# Substitutions in a minibinder against a RES domain-containing protein

The target was a RES domain-containing protein from the Bacteroidota/Chlorobiota group.

Target sequence: MFVYRISLARWAGALSGSGRPGRWNSAGQYVVYTASSRALSCLEYLVHVGGERAFMRYKLTQIEIPDKCSRQIILPASLPENWHRVQNYHLCQPVGDRWADGLESLILMVPSAIISDEFNIIINPAHPQFSQVKISEIKDFTFDQRL

Starting binder sequence: MRYELIEIDDVPVENKDGEKQMAVELAKNLDTGKYELFNIIFYKGNAKALEGIFKKVIPDGPIVLDTLEEAKEKALEVKEQLKKLYKEYLAQ

This is the structural model for those sequences.
């Protein structure tokens, strides 16, 4: 399967993670966030990263995950009502932390809080299968000036 | 949570293949107005060992600072600590 990530061009040459808290990870939990489509990766970037973009250089990275690699899927129906709200990360973080700490699968497929019928793909860099994840393409990316 | 990225500063250490391993990220939390330091790990080589190195410097999440000046001073300190610990790791 292919997944997608936008990043600053200087740091696009490798997969990277930070200790930054996200909807599906507590602070200090190192995971890699990607999107199921290029368009979703653009939307996800715009809602999480503020500041001036006009002088920044971006890359759009295509990442290949072999279909044989282990996966788990979180369906929206399995989540509490209002899980998608910005103040409700605490409803999702324990799910992601347990999955990551347990090495339960290479990837966790989670609903996007922006487009709930679409998935974001979280990759656990500590999982034994992480060595099978490859960057397949890196292209220049420019946000449309109306964004 | 939303962040304004202020600075990403490479830790001046490379693996045996010349690949960068770590950076310190300084961001402004747009919800709190505070400045936060994060680790960036570049997943080349042994990612598990790199997490262990970061946790010795930033064990329980971001370092939070009130001012940009304080955050920049702390970021330099963290960068030097990570550089030292990574060099010790390579010497093993």
């Amino acid at each position: 399967m292919f997944v997608y990530r936008i990043s600053l061009a200087r740091w696009a040459g490798a997969l990277s993670g930070s200790g930054r808290p996200g909807r599906w990870n507590s602070a200090g939990q190192y995971v890699v966030y990607t999107a199921s489509s290029r368009a979703l990766s653009c939307l996800e970037y715009l809602v999480h990263v503020g500041g001036e973009r006009a002088f920044m250089r971006y890359k759009l990275t295509q990442i290949e995950i072999p279909d044989k690699c282990s996966r788990q899927i979180i369906l929206p129906a399995s989540l509490p009502e209002n899980w998608h709200r910005v103040q409700n990360y605490h409803l999702c973080q324990p799910v992601g932390d347990r999955w990551a700490d347990g090495l339960e699968s290479l990837i966790l497929m989670v609903p996007s809080a922006i487009i709930s019928d679409e998935f974001n793909i979280i990759i656990n860099p500590a999982h034994p299968q992480f060595s099978q994840v490859k960057i397949s393409e890196i292209k220049d990316f420019t946000f449309d000036q109306r964004l | 949570m939303r962040y304004e990225l202020i600075e990403i500063d490479d830790v001046p250490v490379e693996n045996k293949d010349g690949e960068k391993q770590m950076a310190v990220e300084l961001a402004k939390n747009l919800d709190t107005g505070k400045y936060e330091l994060f680790n960036i790990i570049f997943y080349k080589g042994n990612a598990k060992a790199l997490e262990g190195i970061f946790k010795k410097v930033i064990p329980d999440g971001p370092i939070v600072l009130d001012t940009l000046e304080e955050a920049k001073e702390k970021a330099l300190e963290v960068k030097e600590q990570l550089k030292k610990l990574y060099k010790e790791y390579l010497a093993q």

All structures and outcomes described here were predicted by computation rather than measured.

## Design 1: P12V

Substituting valine for Pro12, in the binder's second strand, gave a far better predicted binder. Proline had made no consistent contact with the target, whereas Val12 rested against target Trp11. Binder Ile8 left that tryptophan, but Leu5 gained target Leu8, and Glu7 gained target Arg10 and Met56. Valine probably suited both the aromatic surface and the strand, where proline lacks a backbone hydrogen bond donor. This design became the current lead.

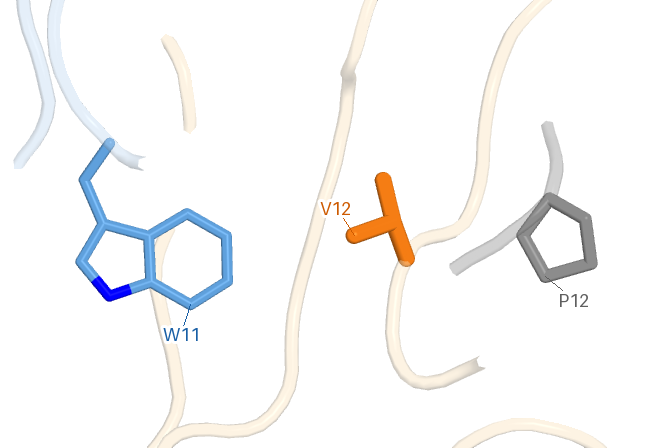
P12V beside target Trp11, with the old binder overlaid on the new pose (old side chain gray, new one orange, target residues blue). Only one of the repeated predictions is pictured each time, with dashes for its possible hydrogen bonds; only those that persist from model to model count as bonds in the text.

## Design 2: L5F, E25Y and I41A

Predicted affinity fell sharply with the strand substitutions L5F, E25Y and I41A, which were discarded. In the current lead, Leu5 touched target Leu8 and Val49, Glu25 bonded with target Trp11 and Arg20, and Ile41 lay against target Tyr30. The variant could not be placed reliably on the target, so its contacts offered no explanation.

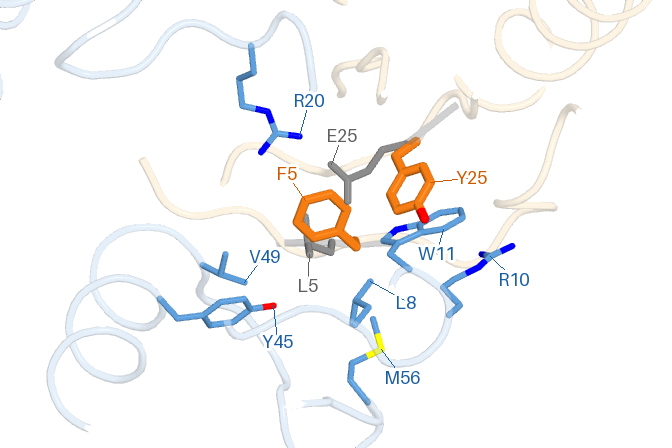
L5F and E25Y, overlaid on the earlier pose, near target Leu8, Trp11, Arg20 and Val49.

## Design 3: Y3L, I40N and K48L

Together, Y3L, I40N and K48L made a far poorer predicted binder and were dropped. In the first strand, Leu3 kept the backbone hydrogen bonds to target His48 and Gly50, while helical Leu48 gained target Ala126. Asn40, in the fourth strand, still met target Trp11, though a polar amide may have suited that ring less than isoleucine. Binder Glu7 and Ile8 also lost target Arg10. No single cause was isolated.

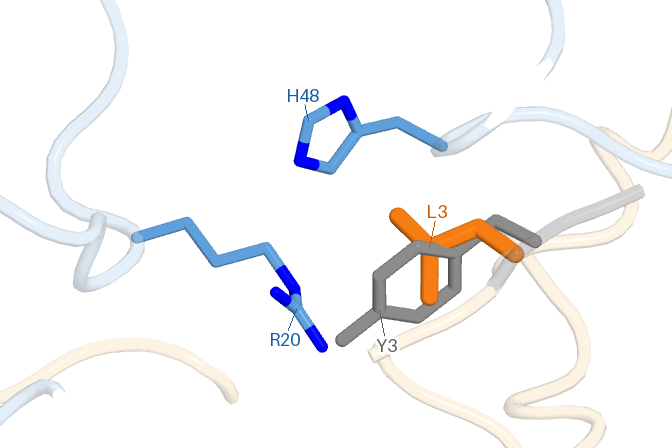
Y3L with target Arg20 and His48.

## Design 4: L5D, E51I and P62I

With L5D, E51I and P62I, predicted affinity rose, and all three entered the current lead. Asp5 stayed against target Leu8 and exchanged contact with target Val49 for a salt bridge to target Arg20. In the first helix, Ile51 replaced a charged side chain with a hydrophobic one against target Tyr30. Loop residue Ile62 reached target Ala27, where proline had made no lasting contact. Any of these could have contributed.

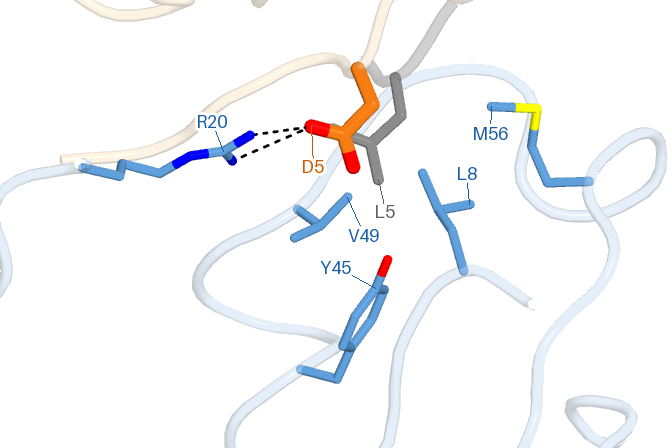
L5D among target Leu8, Arg20, Tyr45, Val49 and Met56.

## Design 5: F38D

F38D, in the fourth strand, lowered predicted affinity and was not kept. Phe38 had covered target Gly19, Arg20 and Pro21. Aspartate reached only the arginine, forming a salt bridge, and binder Met1 lost target Pro21 and Tyr89. The charge pair apparently could not replace the ring's broad contact, even with another salt bridge from binder Glu36.

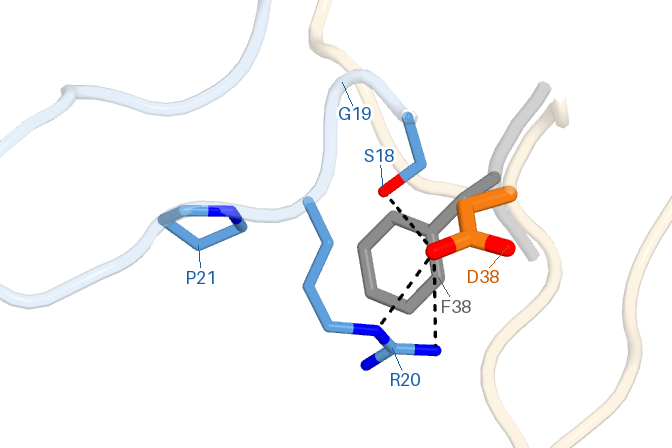
F38D beside target Ser18, Gly19, Arg20 and Pro21.

## Design 6: E25H, N39I and D60M

A poorer predicted binder resulted from E25H, N39I and D60M, so the current lead stood. In the third strand, Glu25 had a hydrogen bond to target Ser18 and a salt bridge to target Arg20; histidine engaged target Trp11 instead. Ile39 traded a backbone bond to target Gly19 for one to target Tyr30, and loop position 60 remained peripheral. Binder Asp5 also lost its salt bridge, suggesting a general loosening around target Arg20.

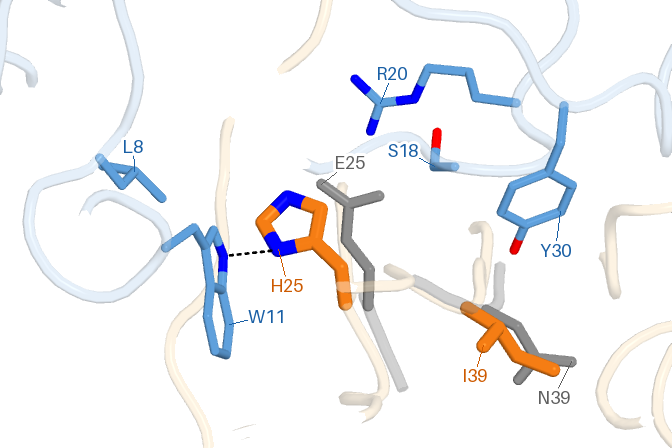
N39I and E25H with target Trp11, Ser18, Arg20 and Tyr30.

## Design 7: F54I

Predicted affinity was essentially unchanged by F54I, in the first helix, and it was not adopted. Phe54 had leaned on target Tyr30, which isoleucine only grazed. The contact between the two rings therefore seemed to offer little net benefit.

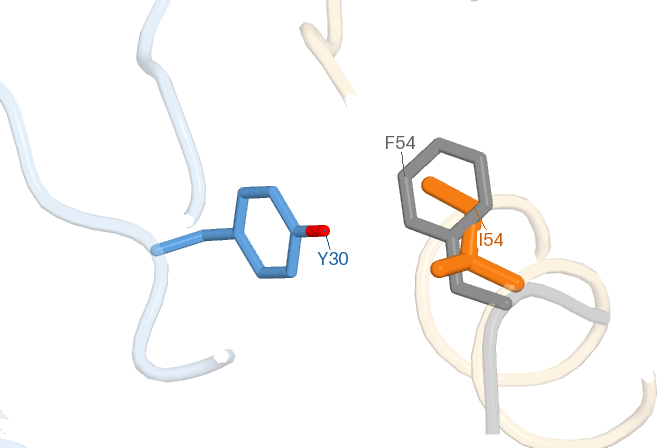
F54I next to target Tyr30.

## Design 8: F54A

F54A produced a better predicted binder, which became the current lead. Despite its size, alanine maintained contact with target Tyr30, and binder Lys48 gained target Ala126. A small side chain may have let the helix settle against the target in a way that bulkier phenylalanine and isoleucine did not.

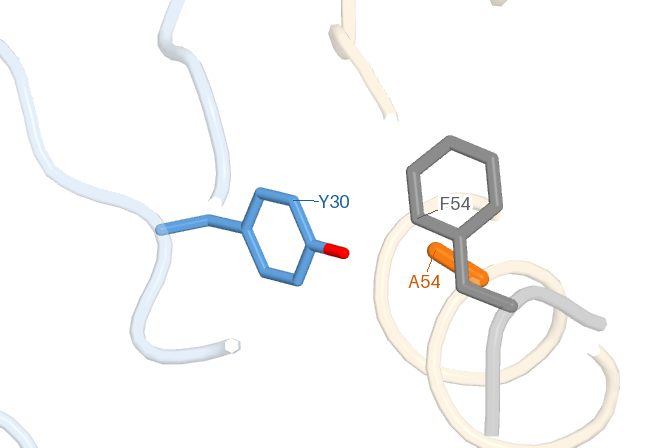
F54A next to target Tyr30.

## Design 9: D5L

Restoring leucine with D5L left predicted affinity about level, and Asp5 stayed. Leucine kept target Leu8 and regained target Val49, at the expense of the salt bridge to target Arg20. The two arrangements appeared interchangeable, hinting that design 4 owed more to its other substitutions.

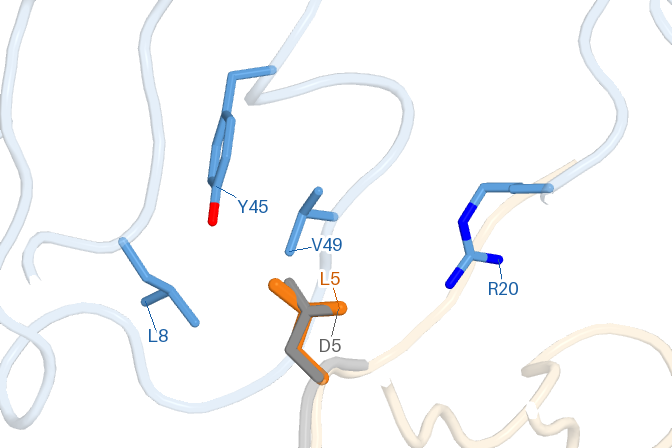
D5L among target Leu8, Arg20, Tyr45 and Val49.

## Design 10: E4Y

Predicted affinity fell with E4Y, in the first strand, and it was set aside. Glu4 had lain against target Gly51, whereas tyrosine met target Arg20. Binder Met1 lost target Pro21 and Tyr89, as in design 5. Disturbing the binder's amino terminus may have outweighed new contacts elsewhere with target Trp11.

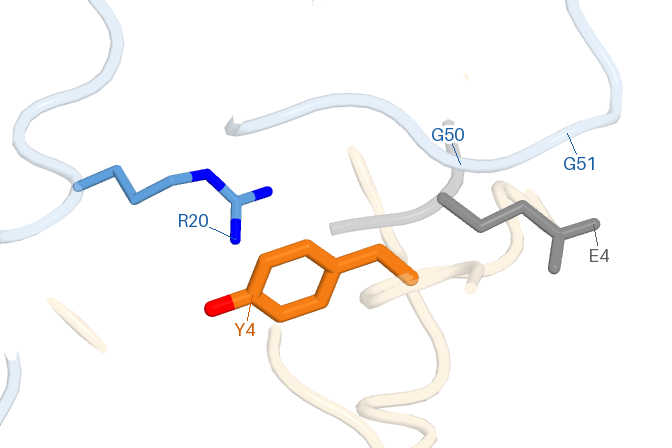
E4Y with target Arg20, Gly50 and Gly51.

## Design 11: V24M

The third-strand substitution V24M gave a poorer predicted binder and was rejected. Both side chains merely skimmed target Trp11, so local contacts did not explain the result. The effect may have been indirect, since binder Met1 lost target Tyr89 and binder Glu7 lost target Met56.

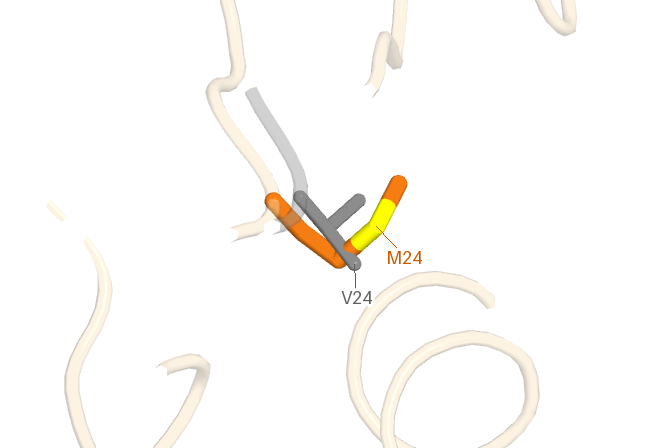
V24M, with no target residue near enough to be drawn.

## Design 12: K48V

K48V made no appreciable difference to predicted affinity, so Lys48 remained. Both residues touched target Ala126 from the first helix, suggesting that this contact needed neither lysine's length nor its charge.

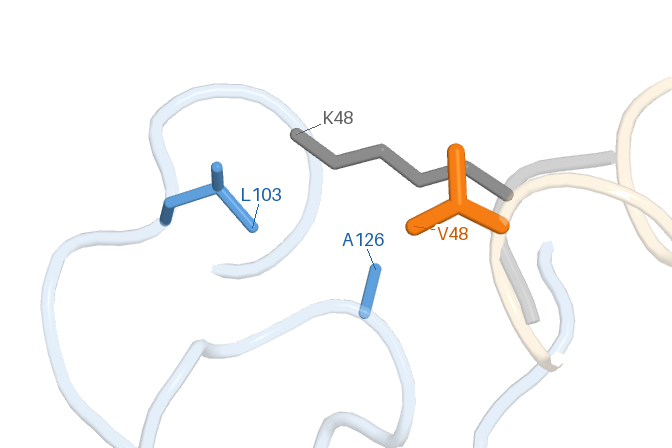
K48V near target Leu103 and Ala126.

## Design 13: A47D

With A47D, predicted affinity held roughly steady, and the current lead was retained. Helical Ala47 had sat against target Pro125. Aspartate only brushed target Pro125 and Phe130, and binder Lys48 lost target Ala126. This part of the interface seemed to tolerate both a charge and lighter contact.

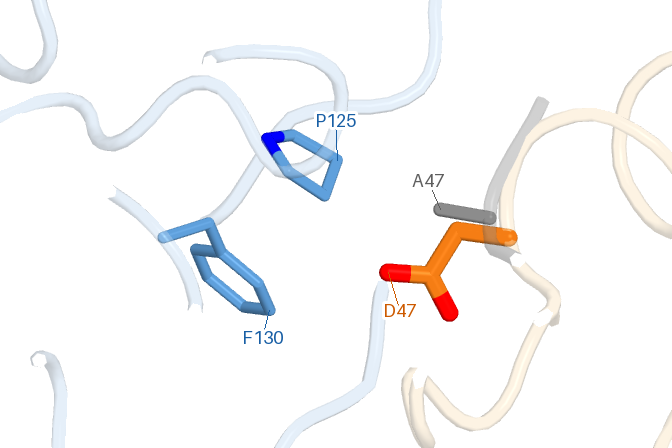
A47D near target Pro125 and Phe130.

## Design 14: Y43Q

The loop substitution Y43Q yielded a comparable predicted binder and was not carried forward. Tyrosine had touched target Leu15, Ser16, Gly17, Val32, Pro125 and Phe130. Glutamine preserved the contacts with target Pro125 and Phe130 and the backbone bond to target Leu15. Much of the ring's extensive contact was apparently dispensable.

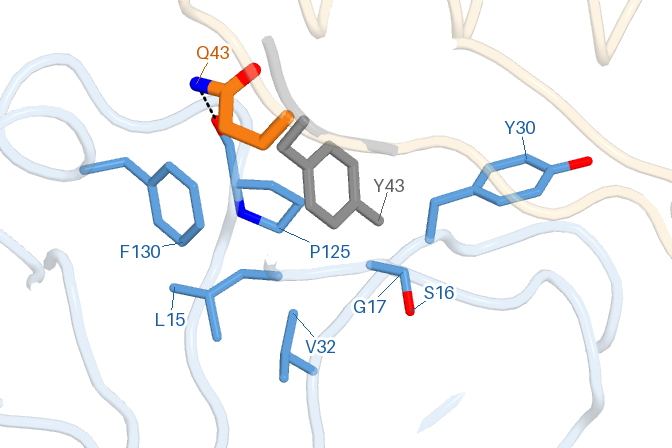
Y43Q with target Leu15, Ser16, Gly17, Val32, Pro125 and Phe130.

## Design 15: R2F, Y43P and I62V

Combining R2F, Y43P and I62V, all in loops, raised predicted affinity and gave a new current lead. Arg2 had touched target His48, while Phe2 spread across target Val47, His48, Val49 and Gly50. Pro43, lacking an amide hydrogen, lost the backbone bond to target Leu15 but retained target Pro125 and Phe130. Val62 stayed on target Ala27. The wider contact of Phe2 was a plausible source of the gain, but it was not tested alone.

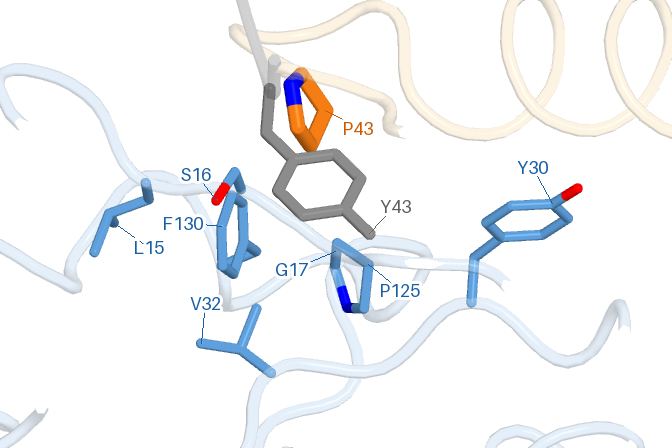
Y43P with target Leu15, Ser16, Gly17, Val32, Pro125 and Phe130.

## Design 16: E25L, N39F and A47R

The design carrying E25L, N39F and A47R was a poorer predicted binder and was discarded. Leu25 could not reproduce glutamate's polar bonds to target Ser18 and Arg20. Phe39 kept asparagine's contacts, and Arg47 added a hydrogen bond to the backbone of target Tyr30, but binder Val12 left target Trp11. The lost polar bonds were one possible cause, as in design 6.

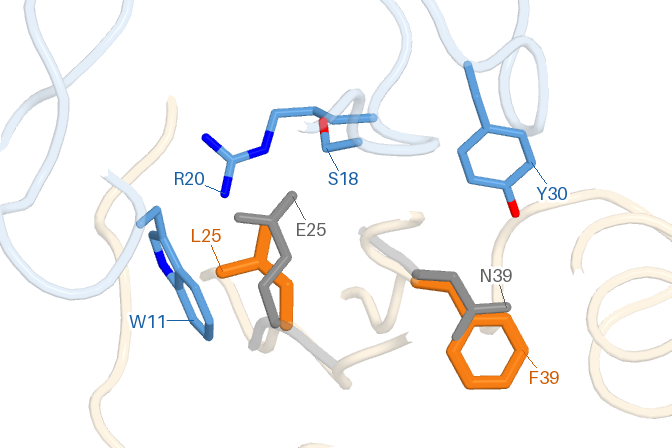
N39F and E25L with target Trp11, Ser18, Arg20 and Tyr30.

## Design 17: F38Y, I51M and A54K

Predicted affinity fell after F38Y, I51M and A54K, and none was kept. Tyr38 still covered target Gly19 to Pro21, and Met51 and Lys54 both met target Tyr30, with Met51 also reaching target Ala126. These contacts did not explain the fall, although lysine restored bulk where alanine had been favored over phenylalanine.

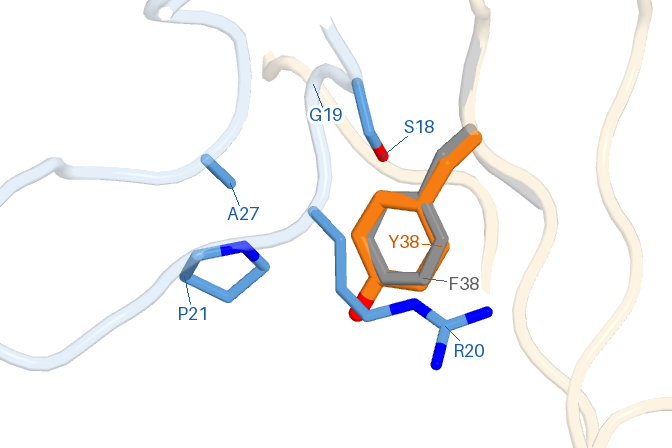
F38Y beside target Ser18, Gly19, Arg20, Pro21 and Ala27.

## Design 18: E7R, L30R and F38D

E7R, L30R and F38D together made a poorer predicted binder, leaving the current lead in place. In the binder's loops, Arg7 lost target Met56 and brought a positive charge close to target Arg10, while Arg30 only grazed target Gly50, where leucine had nestled. Asp38 again exchanged broad ring contact for a salt bridge to target Arg20. Both repulsion and lost packing may have contributed.

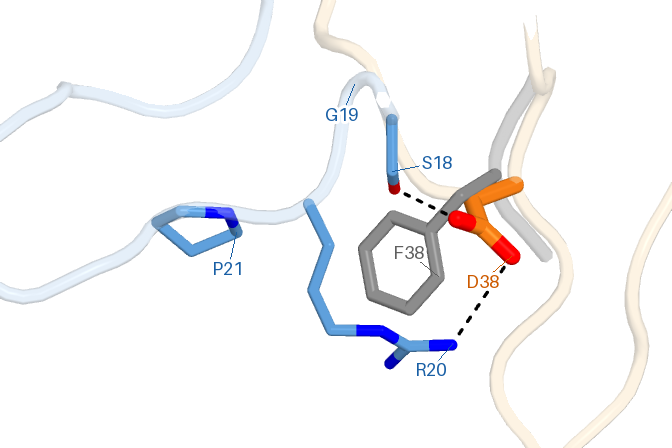
F38D beside target Ser18, Gly19, Arg20 and Pro21.

## Design 19: A54N

Predicted affinity scarcely moved with A54N, and alanine was retained. Asparagine kept the contact with target Tyr30, although binder Pro43 lost target Pro125. The position seemed to accept a fairly small side chain even when it was polar.

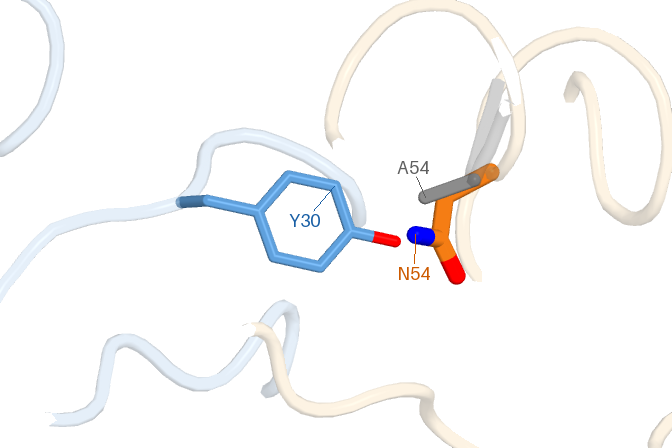
A54N next to target Tyr30.

## The final design: R2F, L5D, P12V, Y43P, E51I, F54A and P62V

Design 15 was the best overall. It was a far better predicted binder than the start, with a confidently modelled interface.

Final binder sequence: MFYEDIEIDDVVVENKDGEKQMAVELAKNLDTGKYELFNIIFPKGNAKALIGIAKKVIPDGVIVLDTLEEAKEKALEVKEQLKKLYKEYLAQ

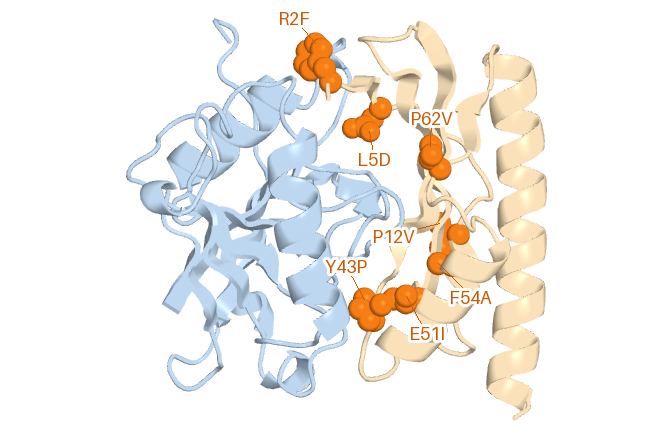
The final complex, with the target pale blue, the binder pale orange and side chains that differ from the start as orange spheres.

The predictions favored hydrophobic contact with target Trp11 and Tyr30. The clearest preferences were valine over proline at binder position 12, against the tryptophan, and a small residue at 54, beside the tyrosine. Isoleucines at 40, 41 and 51 added to these contacts, although none was tested alone. Backbone hydrogen bonds from binder Tyr3, Asn39 and Ile41 tied the strands to the target's loops.

Around target Arg20, the predictions favored phenylalanine at binder position 38 and probably glutamate at 25, whose replacement always came with other substitutions. Binder Phe2, against target Val47 to Gly50, was likewise supported only in combination. Position 5 accepted leucine or aspartate, and positions 43, 47 and 48 were fairly tolerant.

The predictions argued against aspartate at binder position 38, tyrosine at 4 and methionine at 24, each of which cost binder Met1 its hold on target Tyr89. More tentatively, they disfavored a positive charge at binder position 7, beside target Arg10.